The starting design is a helical minibinder of 84 residues. Its target is a formylmethanofuran dehydrogenase subunit E domain-containing protein from Armatimonadota.

Target sequence: MEEKALDWESIRGFHGHLGPWLVIGMKIGWAALEELKARPHFGIEVTAWCPDAPPPSCMVDGLQWSTGATYGKRNIVLKPSDAFRVQVRNKDTGETIVATLHPQTPANVKQWFDTLGDEASSQKVWNTPNDELFTLAPSVP

Starting binder: SREEMKERAKKILEKYGLAALATEENLENIAKLGLTEEQIDQAVAQLAQAYGEENVKKADSDPELQKRIAKQLIGILKSAKAAQ

A model of the two together, with the target as the first chain:
């Protein structure tokens, strides 16, 4: 979906600015939906483990944008943690997938933010292959 | 050397139950990144933990899972190289 990168204005309207953690969340959510073949909005449950403060908590806004799971629909929850993990469950199939940030990803993102600023670091994260940012693995039954 | 690192990467993969990934192509791709043995060990350990014992064991007989895990391993290693 190349147009996703082109609709930055709608994303900015939702979140209030762009940021690399927002983009991390968007990429995880879209990758998870594709892997699970899940219906967005209603067919998934999302659990995010991350620090409970911006900037990293902005990952939750990215997850809401991409998956359509929202606080109001009660199908996304943030669990405060020093870890960076996202679990997505397909409600139709029961299948679950877990995204785990690589240990270096938070530091790499901070370096990109410090050197490039909000907008360019967001674009940098968007253009970085998913496999260089996080692991996406099926949950152990 | 490149050949020494390929042999060390093979032993690391075996250590974490991912021996099926130790093809010549995968070992070359790992070794050419110029990372330390410790960095490779940490990446494989993380990946094995993320997948869990059951999925790691399934990789022995599942070529698609093998390919998926190998691709993700290269991604972790590239992330580590970027931090250098």

Binder helix 5 supplies most of the contacts, running from the target's Glu35 and Leu136, past Asp131, Glu132 and His102, to Gln104 and Asn108. Helix 3 rests against target Pro103, Ala137 and Pro138, and Asn55 of helix 4 hydrogen-bonds to that last proline's backbone. Every structure and outcome here is a computed prediction, not a laboratory measurement. Each mutant is built on the current lead, initially the starting design.

## Mutant 1: K71A/I76K

Binder Lys71 forms a salt bridge with target Asp131, and Ile76 lies against target His102. With K71A/I76K, predicted affinity worsens sharply, and the binder has no reliable placement. Losing a charge pair could be responsible, as could putting a charge at a nonpolar contact; the two are not separated.

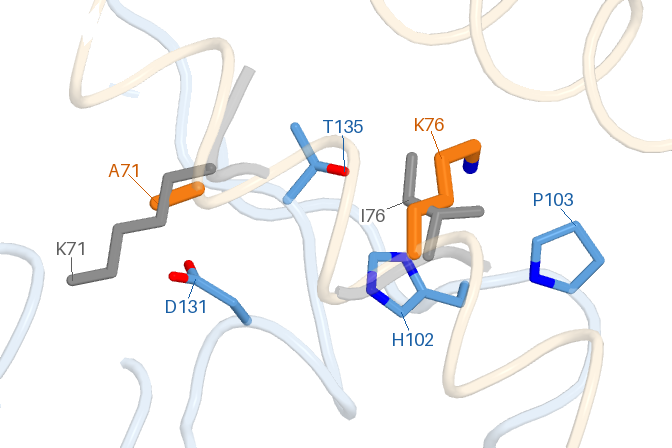
I76K and K71A near target His102, Pro103, Asp131 and Thr135, with old side chains gray, new ones orange and target residues blue. Dashes in these pictures mark polar contacts in a single prediction; only those that persist from model to model count as bonds in the text.

## Mutant 2: Q72E/S79E

Binder Gln72 hydrogen-bonds to the backbone of target Leu136. Ser79 touches target His102 and bonds through its own backbone to Asn108. Against the current lead, Q72E/S79E loses heavily on predicted affinity, and its position becomes uncertain. Glutamate lacks glutamine's hydrogen-bond donor and is much larger than serine, so either change might be at fault.

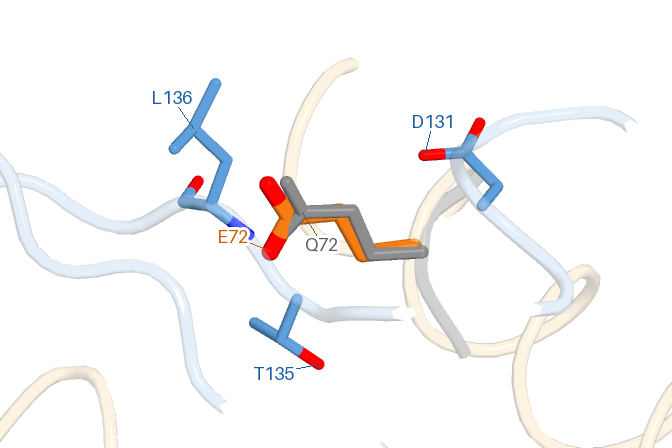
Q72E, laid onto the earlier pose, beside target Asp131, Thr135 and Leu136.

## Mutant 3: S79T

This change adds one methyl group to the serine facing target His102 and Asn108. S79T is predicted to destabilize the complex severely, and no dependable binding mode emerges. Since the hydroxyl is retained, the likely problem is too little room for a branched side chain.

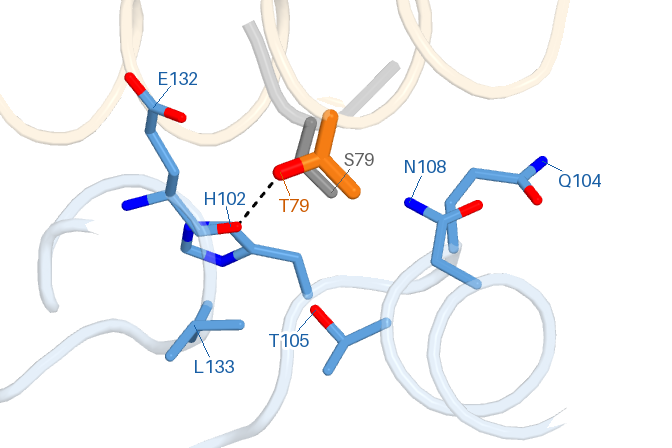
S79T among target His102, Gln104, Asn108 and Glu132.

## Mutant 4: A50L/I76L

Binder Ala50 only grazes target Thr135, Ala137 and Pro138, while Ile76 meets His102. The computed outcome of A50L/I76L is positive for binding, and it becomes the current lead.

Leu50 reaches target Thr100 and Thr135, Leu76 keeps the His102 contact, and binder Leu47 now touches Thr135. Threonine's methyl group makes a reasonable partner for leucine, so better nonpolar packing on these strands is plausible, though neither change is tested alone.

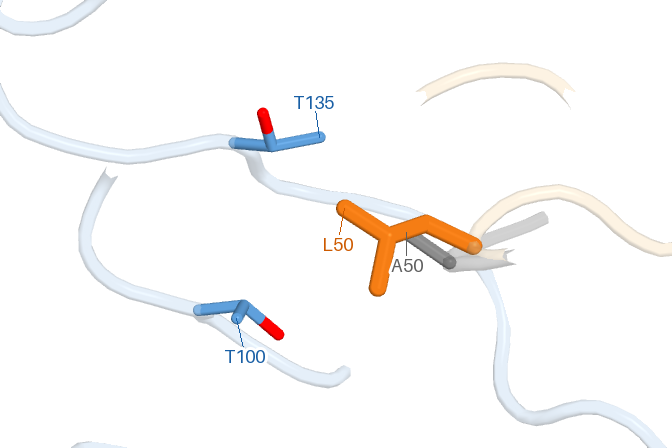
A50L beside target Thr100 and Thr135.

## Mutant 5: L50A/R68E

Binder Leu50 covers the two target threonines. Arg68 pairs with target Glu35 and hydrogen-bonds to the Leu136 backbone. With L50A/R68E, predicted affinity falls steeply, and the binder is no longer placed with confidence. Alanine was compatible with docking in the starting design, which casts suspicion on Glu68 facing another acid, but both changes may contribute.

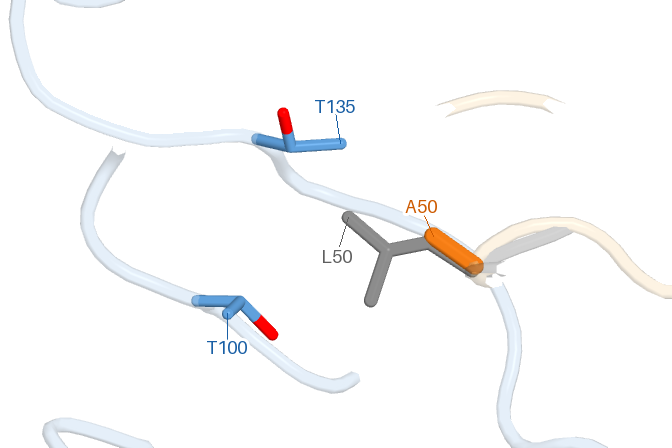
L50A, overlaid on the earlier pose, by target Thr100 and Thr135.

## Mutant 6: G75A

Binder Gly75 makes only glancing contact with target His102, Asp131 and Glu132. G75A loses to the current lead by a wide margin in predicted affinity, with no clear docking position. Alanine usually favors a helix, so the inference is steric: helix 5 may pass too close to the target to fit a methyl group.

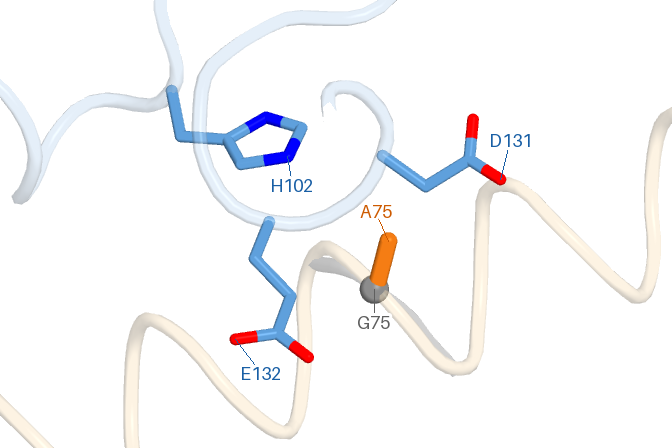
G75A, placed on the earlier pose, near target His102, Asp131 and Glu132.

## Mutant 7: L76V

Binder Leu76 leans on the ring of target His102. L76V is expected to destabilize the complex. Valine still touches the histidine, so the contacts alone do not explain the loss. Its shorter side chain may cover the ring less fully, and its branching near the backbone suits a helix less well.

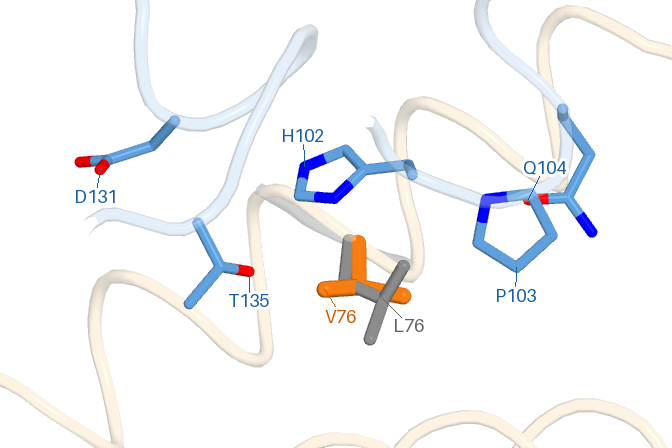
L76V with target His102, Pro103, Gln104 and Thr135.

## Mutant 8: Y51W

Binder Tyr51 lies over target Ala137 and Pro138. Y51W computes as favorable for binding and is carried forward. Tryptophan keeps both partners, while binder Leu47 loses its contact with target Thr135. Aromatic rings stack well against proline, and the broader indole probably covers more of this nonpolar patch.

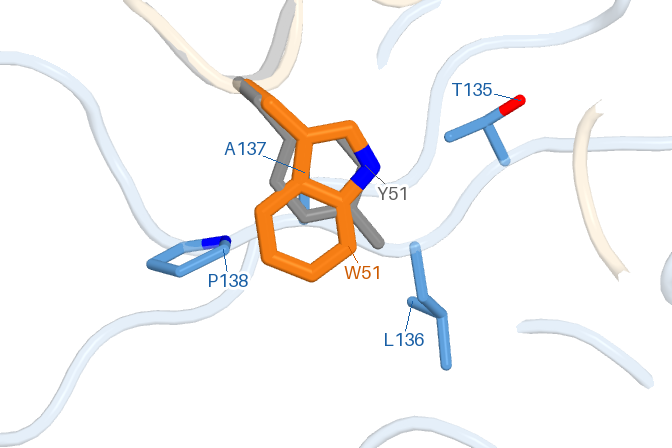
Y51W along target Thr135, Leu136, Ala137 and Pro138.

## Mutant 9: K71R/A82E

Binder Lys71 holds its salt bridge to target Asp131, and Ala82 scarcely reaches target Asn108. With K71R/A82E, predicted affinity improves, and both changes enter the current lead.

Arg71 only brushes Asp131, so that salt bridge appears dispensable here. Glu82 settles against target Asn108 and Trp112 and hydrogen-bonds to the tryptophan, whose ring NH is a natural donor for a carboxylate. This is the likelier source of the gain, although the pair leaves the credit unresolved.

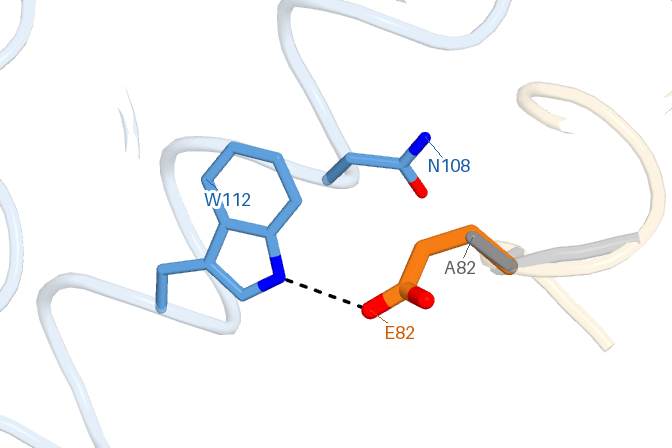
A82E next to target Asn108 and Trp112.

## Mutant 10: L50D/G75L

Binder Leu50 contacts target Thr100 and Thr135, and Gly75 skims His102, Asp131 and Glu132. L50D/G75L trails the current lead badly on predicted affinity and finds no convincing pose. Aspartate puts a charge where leucine packed, while leucine demands room where even alanine seemed crowded. Either could suffice.

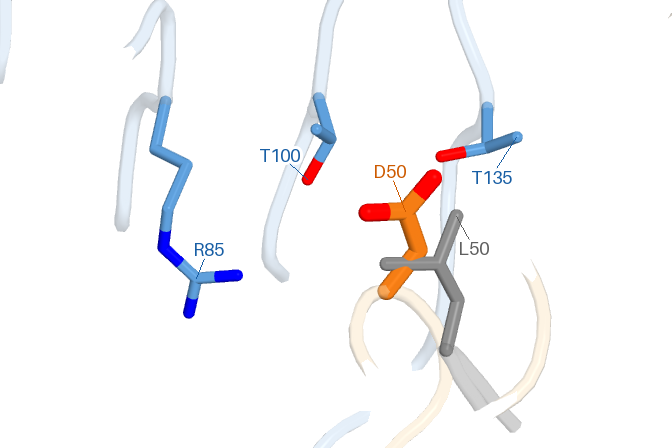
L50D near target Arg85, Thr100 and Thr135.

## Mutant 11: G75M

Here flexible methionine replaces the glycine that passes target His102, Asp131 and Glu132. G75M is predicted to destabilize the complex greatly, leaving the binder's placement unresolved. Flexibility is apparently no help, consistent with there being no space for a side chain.

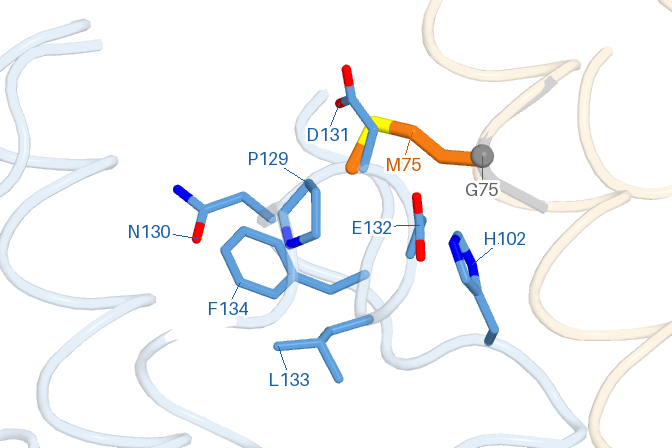
G75M, superposed on the earlier pose, with target His102 and the stretch from Pro129 to Phe134.

## Mutant 12: Q46V

Binder Gln46 rests against Pro103 in a target loop. The computed effect of Q46V on binding is strongly negative. Valine makes no lasting contact with the target, probably because it is too short. Making a side chain more hydrophobic offers little if it no longer reaches its partner.

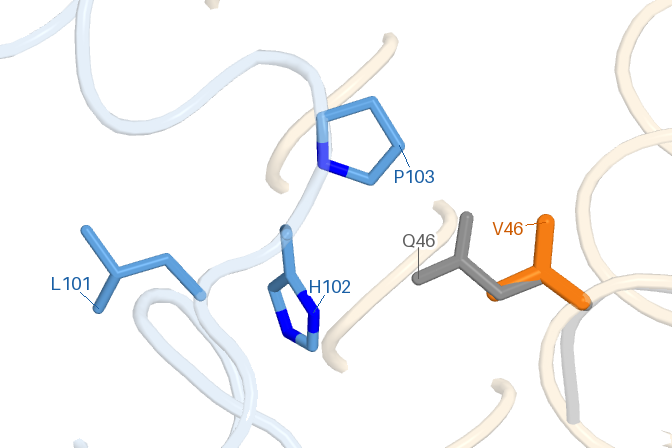
Q46V opposite target Leu101, His102 and Pro103.

## Mutant 13: R68K/L76M

Binder Arg68 engages both target Glu35 and the Leu136 backbone, and Leu76 touches His102. With R68K/L76M, predicted affinity is roughly maintained, and the current lead stays.

Lys68 keeps the salt bridge but not the backbone hydrogen bond, and Met76 still meets His102. A positive charge at 68 and a long nonpolar side chain at 76 seem sufficient, though a gain at one could mask a loss at the other.

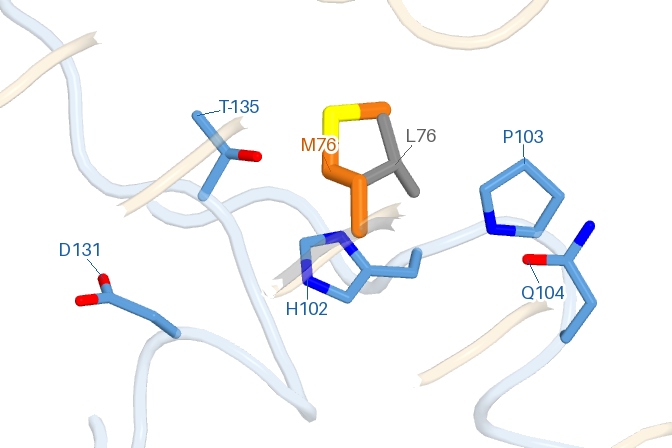
L76M near target His102, Pro103, Gln104 and Thr135.

## Mutant 14: Q72F

Binder Gln72 offers its amide to the backbone of target Leu136. Q72F falls far behind the current lead in predicted affinity, with no trustworthy pose. Phenylalanine cannot make that hydrogen bond and adds bulk. Together with the earlier glutamate mutant, this suggests that the target's strand needs a donor here.

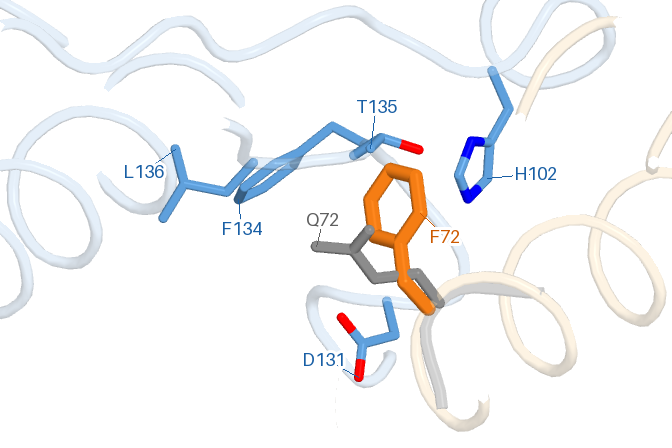
Q72F, set on the earlier pose, beside target His102, Phe134, Thr135 and Leu136.

## Mutant 15: S79F

In the current lead, binder Ser79 touches target His102 and hydrogen-bonds to Asn108 through both backbone and side chain. S79F is expected to be highly destabilizing to the complex, and no secure docking remains. Every larger residue tried here has given this result, pointing to a tight space that suits serine.

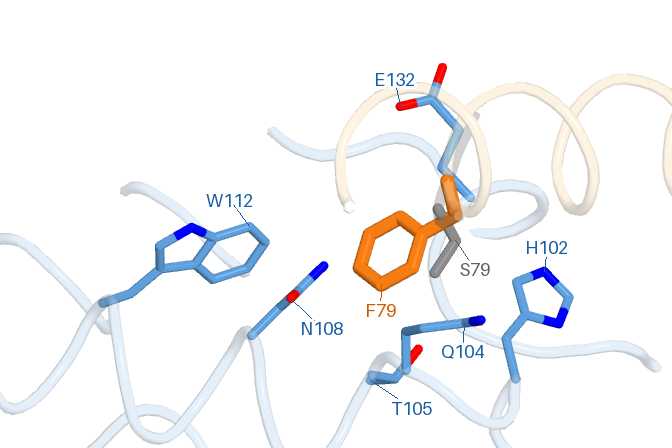
S79F amid target His102, Gln104, Asn108, Trp112 and Glu132.

## Mutant 16: E82T

Binder Glu82 contacts target Asn108 and Trp112, hydrogen-bonding to the latter. E82T computes as unfavorable for binding. Threonine still touches Asn108 but loses Trp112, and binder Ser79 gives up its side-chain bond to Asn108. This single change supports the idea that glutamate's reach and carboxylate matter here.

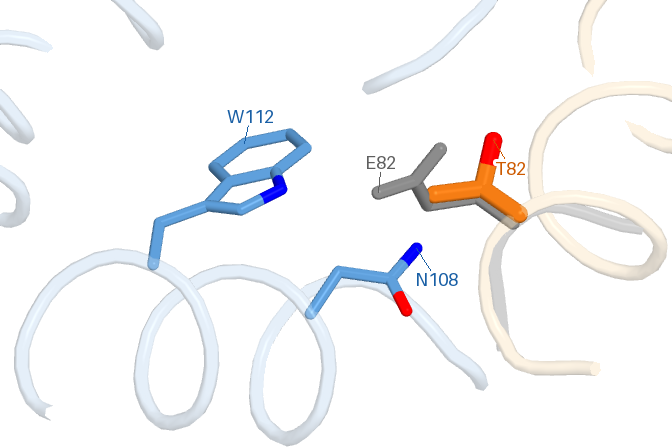
E82T facing target Asn108 and Trp112.

## The final design and its interface

The best design is mutant 9, which carries A50L/Y51W/K71R/I76L/A82E. It has a confidently modelled interface and is predicted to bind far better than the starting design.

Final binder: SREEMKERAKKILEKYGLAALATEENLENIAKLGLTEEQIDQAVAQLAQLWGEENVKKADSDPELQKRIARQLIGLLKSAKEAQ

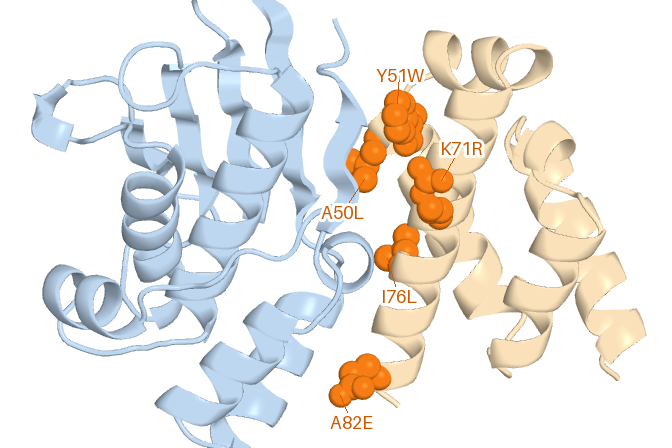
The whole final complex, with the target pale blue, the binder pale orange and side chains that differ from the start as orange spheres.

On binder helix 3, the predictions favor reach and nonpolar surface: Gln46 against target Pro103, Leu50 on Thr100 and Thr135, and Trp51 over Ala137 and Pro138.

Along helix 5, they favor a positive charge at 68 for target Glu35, a glutamine donor at 72 for the Leu136 backbone, leucine or perhaps methionine at 76 for His102, and glutamate at 82 for Trp112. Binder Lys78 also pairs with target Glu132, and Ala83 meets Gln104 and Asn108, but neither position was varied.

Above all, the predictions favor keeping Gly75 and Ser79 small, apparently so that the helix can lie close to the target. They argue against enlarging either one, removing the donor at 72, or shortening the side chains at 46, 76 and 82. Acids at 50 or 68 and lysine at 76 also look risky, though each was seen only alongside another change.